Scientist: The target is a CdiI immunity protein domain-containing protein from Bacteroidota.

Its sequence: MSLLITDLKKAEKILSEYSGGYSGEHLSAEDFHSDLVDRIKKLENGDESVIEDLWVWFAPTCQWDDFVGNIDLGERIFQRLNKIKNKASR

The starting 90-residue minibinder: SYNMSPEEFVEKLRRLAEQYRGGMSDETAKEAAKLLVERYGRSMGYKPLTDEQYDRVADRFVELAEGRPSAQEAAEQFAREVEETLRAAQ

Backbone model:
């Protein structure tokens, strides 16, 4: 969990430098950044219901790929989220 | 909620196949393929597949992504096989 939050904060900082674009229900990089900030804050406060949104956004071909494309960071985050989802799902 | 057209499904599969051919791990590619099939099926109103069926389509995805001459051909073939599987499961 702490490693995931560290990586998500790194992603948030990178994303903060982007503008415009379009992906899924997000109308711009600023729109995605706002949602990412919100979900990181909720996750820090113990709200793990946000894991599903993060999992979708960081999946290959989704928001992170479309707005940023930092493949190494994105794959690392997605793999951490997969492990969390697989552990919670039986 | 996220909606995915058949054309968008094929394009995301093509991008995933390109990333897999470029060095993405089998595990990441399989989890992403299952995610895309799951969301496509929901968007089109199909019943969910079983866990075993999702595992089989994930295995099939990486097989096609590696074996076909191009990512586009792999995506198109996979999408046809997924559609057949989803319709048969109704």
């Amino acid at each position: 969990m702490s490693l995931l939050i560290t990586d998500l904060k790194k992603a948030e900082k990178i994303l903060s430098e982007y503008s415009g674009g379009y992906s899924g229900e997000h109308l711009s990089a600023e729109d995605f950044h706002s949602d990412l900030v919100d979900r990181i804050k909720k996750l820090e406060n113990g709200d793990e219901s946000v894991i599903e949104d993060l999992w979708v956004w960081f999946a290959p071909t989704c928001q992170w790929d479309d707005f940023v494309g930092n493949i190494d960071l994105g794959e690392r985050i997605f793999q951490r989220l997969n492990k969390i989802k697989n552990k919670a799902s039986r | 909620s996220y909606n995915m057209s058949p054309e968008e499904f094929v394009e995301k599969l093509r991008r995933l196949a390109e990333q897999y051919r470029g060095g993405m791990s089998d595990e990441t590619a399989k989890e992403a393929a299952k995610l895309l099939v799951e969301r496509y099926g929901r968007s089109m109103g199909y019943k969910p597949l079983t866990d075993e069926q999702y595992d089989r389509v994930a295995d099939r995805f990486v097989e096609l992504a590696e074996g076909r001459p191009s990512a586009q051909e792999a995506a198109e073939q996979f999408a046809r096989e997924v559609e057949e599987t989803l319709r048969a499961a109704q």

What site does it cover?

Colleague: All structures and binding effects here are computed predictions, not experimental measurements. The site combines a target loop, including Pro60 and Thr61, with neighbouring helices. Binder helix 1 meets that loop and the target's acidic Asp65 and Asp66. Helix 2 lies across the target's hydrophobic Trp55, Val56 and Phe78.

Scientist: Call the best design so far the template, and take residues as the binder's unless assigned to the target. What does Ala32→Glu, in helix 2, do?

Colleague: It is predicted to impair binding. Ala32 rests against target Pro60, and the variant cannot be placed reliably. A longer, charged side chain probably fits poorly against that nonpolar ring.

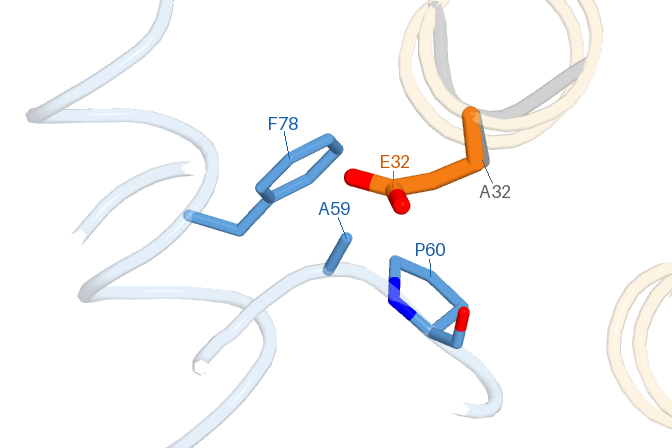
Ala32→Glu is overlaid on the template's pose, with the old side chain gray, the new one orange, and target Ala59, Pro60 and Phe78 blue. Dashes in these pictures mark polar contacts in a single prediction; the discussion ignores those that don't recur across predictions.

Scientist: And Gln19→Ile, in helix 1?

Colleague: A predicted loss. Gln19 hydrogen-bonds to target Asp65, which isoleucine's side chain cannot do. That may be the cause, though the variant has no dependable pose to inspect.

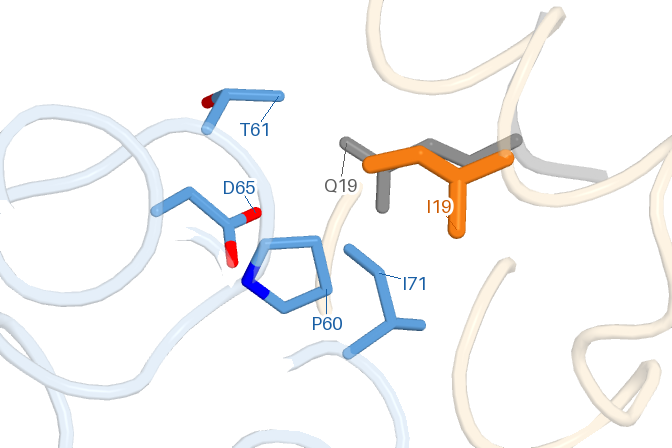
Gln19→Ile is shown with target Pro60, Thr61, Asp65 and Ile71.

Scientist: What about Ser25→Trp, in a loop, together with Ala32→Leu?

Colleague: The pair underperforms in silico, and its placement is uncertain. Ser25 only grazes target Glu75 and Gln79, while Ala32 sits against target Pro60. Either larger side chain could crowd the interface.

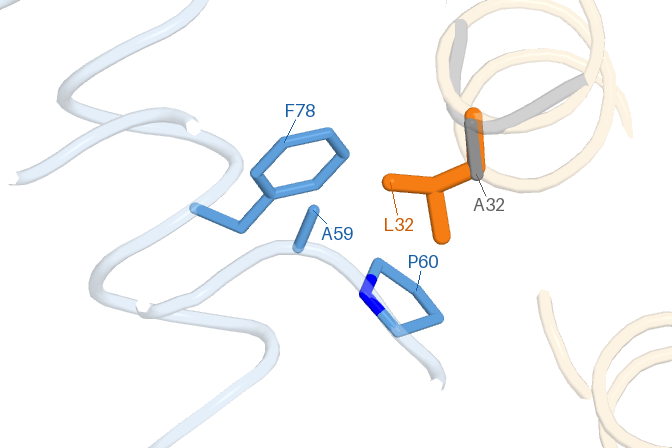
Ala32→Leu is overlaid on the template's pose beside target Ala59, Pro60 and Phe78.

Scientist: How does Glu31→Gln, in helix 2, fare?

Colleague: It is predicted to be beneficial and enters the template. Glu31 lies against target Phe78 and Asn82, whereas the neutral amide hydrogen-bonds to that asparagine. Other contacts shift too: Lys12 gains a salt bridge to target Asp66, and Thr28 trades target Glu75 for Pro60. The benefit may therefore not be purely local.

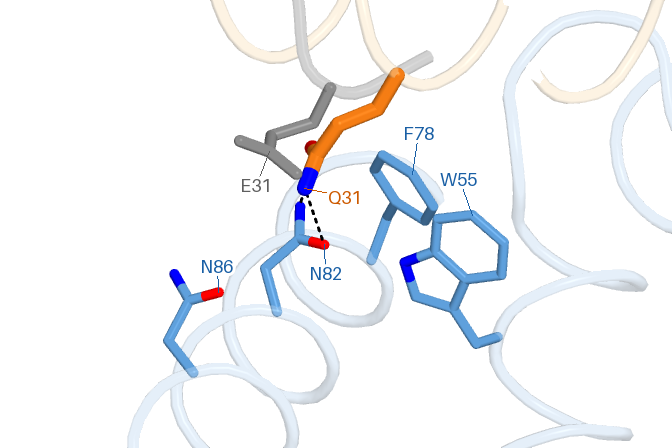
Glu31→Gln appears with target Trp55, Phe78, Asn82 and Asn86.

Scientist: And Leu35→Val, one turn along?

Colleague: A large predicted gain, which is carried forward. Leucine touches target Trp55 and Val56; valine keeps both and adds target Ala59 and Phe78. Ala32 also reaches target Phe78, although Gln31 loses its hydrogen bond. The shorter side chain seems to let helix 2 settle more snugly into this hydrophobic patch.

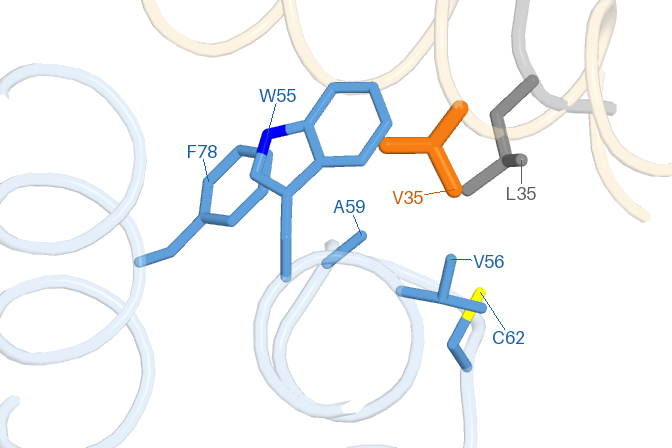
Leu35→Val is shown among target Trp55, Val56, Ala59, Cys62 and Phe78.

Scientist: What happens with Arg15→Asn, in helix 1?

Colleague: It is predicted to be strongly deleterious. Both residues touch target Thr61, but only arginine forms a salt bridge with target Asp66. Short, neutral asparagine presumably lacks the reach and charge this acidic spot favors.

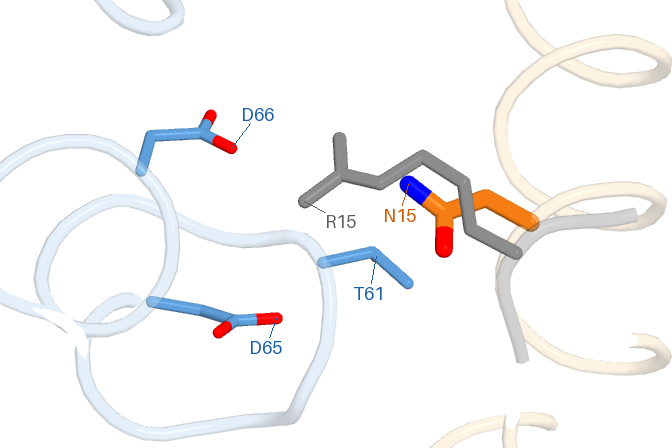
Arg15→Asn appears beside target Thr61, Asp65 and Asp66.

Scientist: And next door, Leu16→His?

Colleague: A large predicted loss, with no trustworthy pose. Leu16 only brushes target Pro60 and Thr61 in this template, so its contacts hardly explain the size. A polar ring might disturb packing there or within the binder.

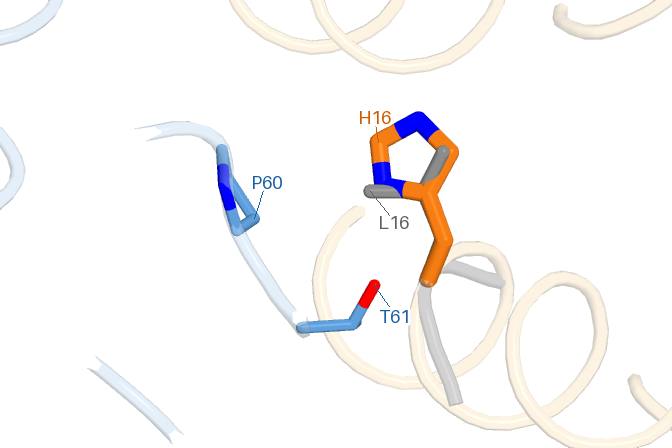
Leu16→His is drawn with target Pro60 and Thr61.

Scientist: What does Glu38→Met do in helix 2?

Colleague: It is predicted to improve binding and joins the template. Glu38 sits near the like-charged target Glu52. Methionine instead lies against target Glu52 and Trp55, and Arg42 gains a salt bridge to that glutamate. Replacing repulsion with packing is the likely benefit.

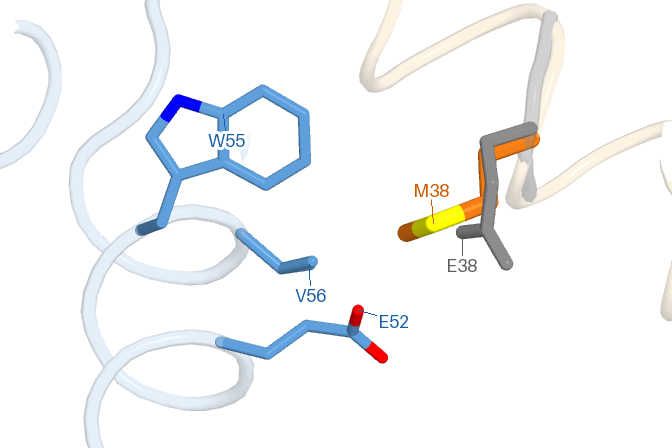
Glu38→Met is shown with target Glu52, Trp55 and Val56.

Scientist: How about Glu27→His with Thr28→Glu, early in that helix?

Colleague: Together they are predicted to be severely damaging. Position 27 makes only glancing contact either way. Glu28 keeps threonine's contact with target Phe78 but brings negative charge near target Glu75, and Ala32 loses touch with that phenylalanine. Repulsion is plausible, though neither change is isolated.

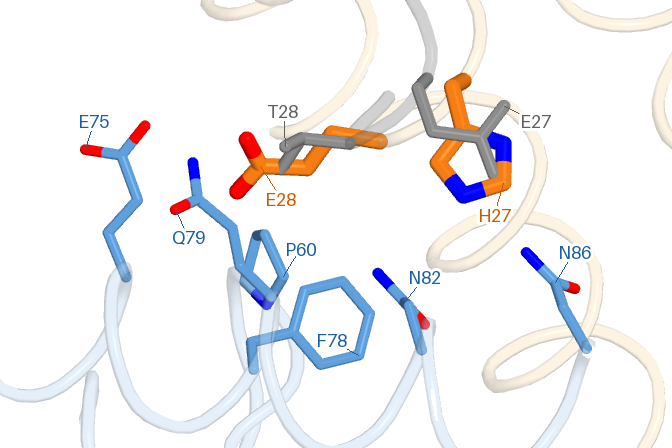
Thr28→Glu and Glu27→His appear with target residues including Glu75, Phe78, Asn82 and Asn86.

Scientist: And Arg39→Phe, further along helix 2?

Colleague: It underperforms in silico. Arginine touches target Val56 and Cys62, while phenylalanine keeps only the valine, and Lys34 loses contact with target Trp55. The rigid ring may fit this edge awkwardly.

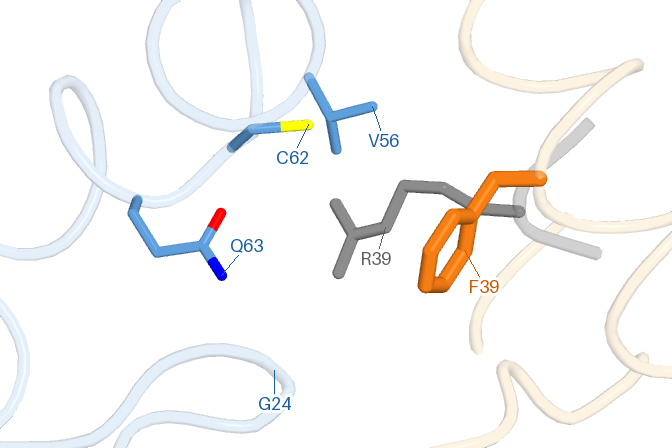
Arg39→Phe is drawn with target Gly24, Val56, Cys62 and Gln63.

Scientist: What about the reversal, Gln31→Glu?

Colleague: It is predicted to be neutral, so the template keeps Gln31. Both residues now rest against target Phe78 and Asn82 without a hydrogen bond. Glutamine's earlier advantage apparently depends on its surroundings.

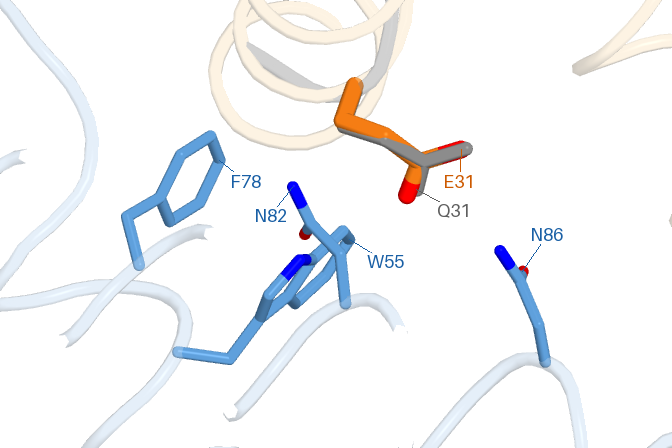
Gln31→Glu is shown with target Trp55, Phe78, Asn82 and Asn86.

Scientist: And Asp51→Lys, in helix 3?

Colleague: No appreciable predicted change, and it is not kept. Lysine leans on target Ser89, which aspartate only skims, but charge seems to matter little at this rim.

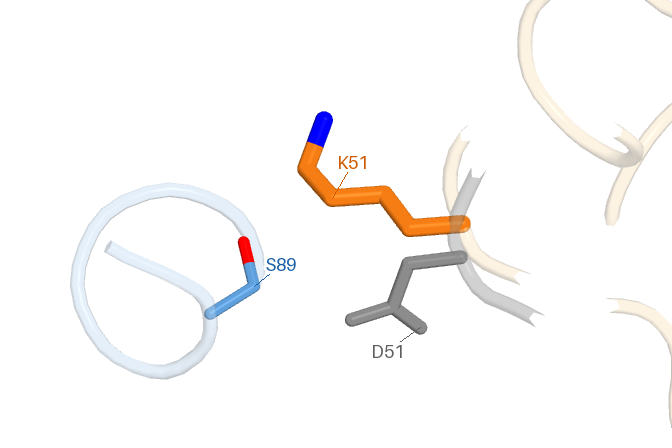
Asp51→Lys appears beside target Ser89.

Scientist: How does Met24→Leu, in the loop before helix 2, fare?

Colleague: It is predicted to be tolerated, with no advantage, so Met24 stays. Both side chains cover target Pro60, suggesting that either hydrophobic shape serves.

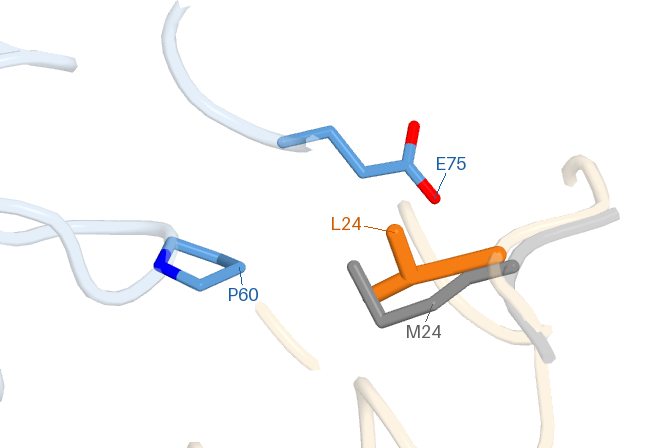
Met24→Leu is drawn with target Pro60 and Glu75.

Scientist: And Val35→Ile combined with Asp51→Lys?

Colleague: That variant is predicted to impair binding. Isoleucine touches the same target residues as valine, but Ala32, Lys34 and Met38 lose contacts with target Phe78, Trp55 and Glu52, respectively. Lys51 merely grazes target Arg90. Since Asp51→Lys alone is neutral, isoleucine is the likelier cause, perhaps propping the helix away with its extra carbon.

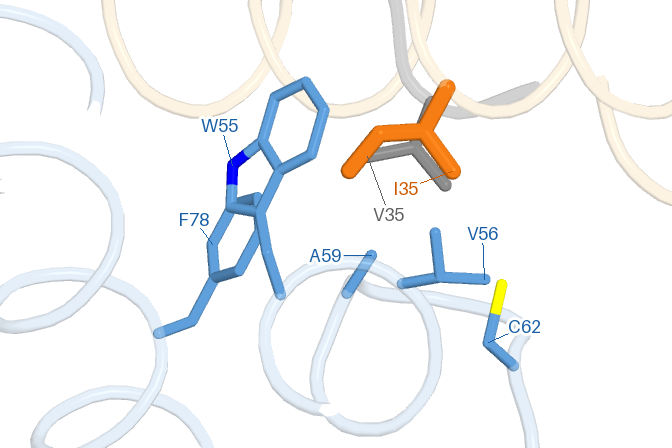
Val35→Ile is shown among target Trp55, Val56, Ala59, Cys62 and Phe78.

Scientist: What does Arg15→Met do?

Colleague: It brings a predicted loss. The salt bridge to target Asp66 disappears, and contact with target Thr61 becomes faint. Methionine is long but uncharged, so this result and asparagine's both point to the value of positive charge.

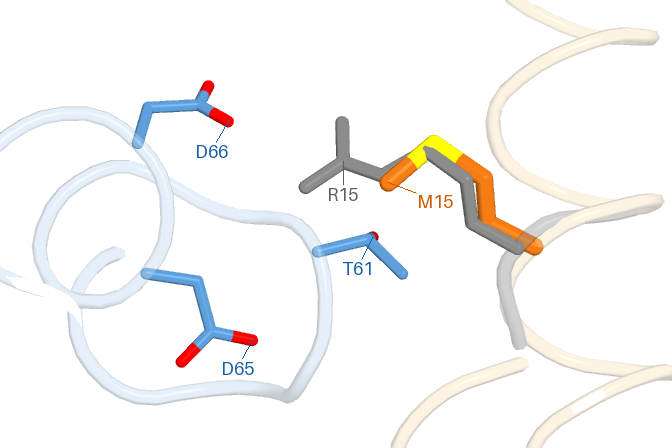
Arg15→Met appears with target Thr61, Asp65 and Asp66.

Scientist: And Gln31→Gly together with Arg39→Leu?

Colleague: This variant outperforms in silico and becomes the template. Glycine largely gives up contact with target Phe78 and Asn82, while Leu39 keeps target Val56 but loses Cys62. The Glu27 backbone now hydrogen-bonds to target Asn82, and Thr28 to target Glu75, although Lys12 loses its salt bridge. Removing a side chain may let the helix approach more closely, but neither change can be credited alone.

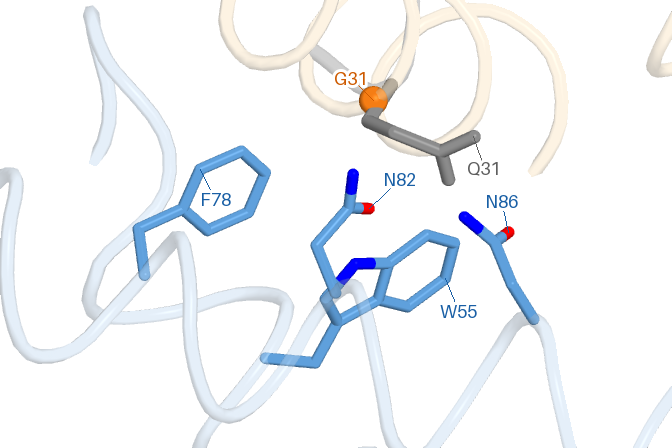
Gln31→Gly is drawn with target Trp55, Phe78, Asn82 and Asn86.

Scientist: What about Tyr2→Thr, in the N-terminal loop?

Colleague: The predicted effect is neutral, and Tyr2 stays. Tyrosine rests on target Gly24, while threonine makes no lasting contact, so that interaction looks dispensable.

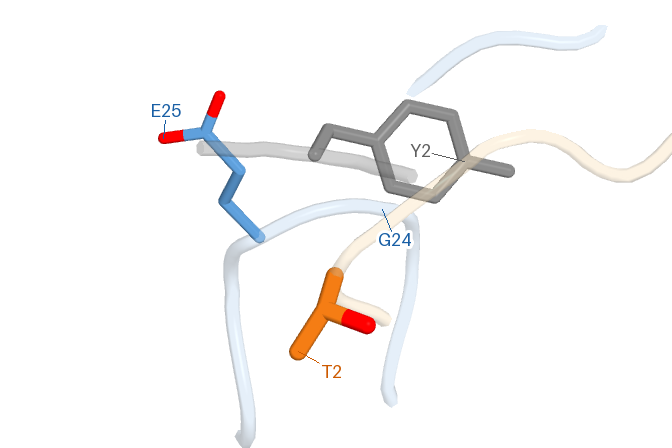
Tyr2→Thr is shown with target Gly24 and Glu25.

Scientist: And Glu27→Leu?

Colleague: It performs about like the template in silico and is not adopted. The backbone hydrogen bond to target Asn82 fades to a light touch, suggesting that neither this bond nor the acidic side chain is essential.

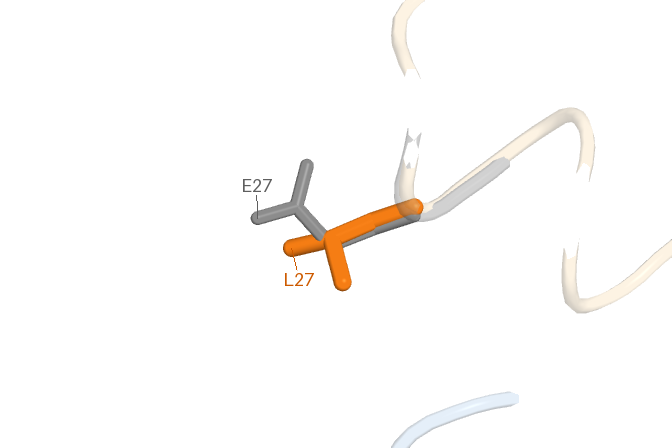
Glu27→Leu appears with no target residue close enough to be drawn.

Scientist: How does Asp51→Leu fare?

Colleague: It is predicted to be neutral, leaving the template unchanged. Both residues touch target Ser89. As with lysine, this position seems indifferent to the chemistry offered.

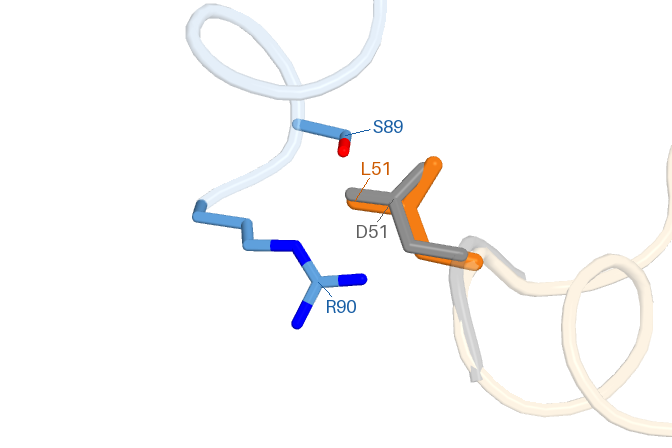
Asp51→Leu is drawn beside target Ser89 and Arg90.

Scientist: Which design is best overall?

Colleague: The one carrying Glu31→Gly, Leu35→Val, Glu38→Met and Arg39→Leu. It shows a large predicted gain over the start, with a confidently modelled interface.

Its sequence: SYNMSPEEFVEKLRRLAEQYRGGMSDETAKGAAKVLVMLYGRSMGYKPLTDEQYDRVADRFVELAEGRPSAQEAAEQFAREVEETLRAAQ

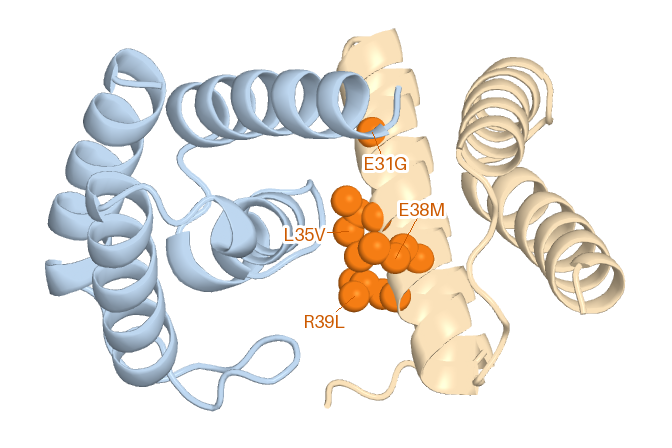
The whole complex shows the target in pale blue and the binder in pale orange, with side chains that differ from the start as orange spheres.

Scientist: So what does this target want from a binder?

Colleague: The predictions favor compact residues where helix 2 crosses the hydrophobic patch: Ala32 against target Pro60 and Phe78, and Val35 against target Trp55, Val56, Ala59 and Phe78. They favor uncharged Met38 beside target Glu52, and Gly31 with Leu39 as a pair. Nonpolar Leu16 and a hydrophobic residue at 24 cover target Pro60.

Around that core, they favor partners for the target's acids: positive Arg15 for target Asp65 and Asp66, and hydrogen-bonding Gln19 and Thr28 for target Asp65 and Glu75, respectively. They disfavor acidic side chains near target Glu52 and probably Glu75, larger residues at 35 and probably 32, neutral replacements for Arg15, histidine at 16 and phenylalanine at 39. Positions 2, 27 and 51 appear more forgiving.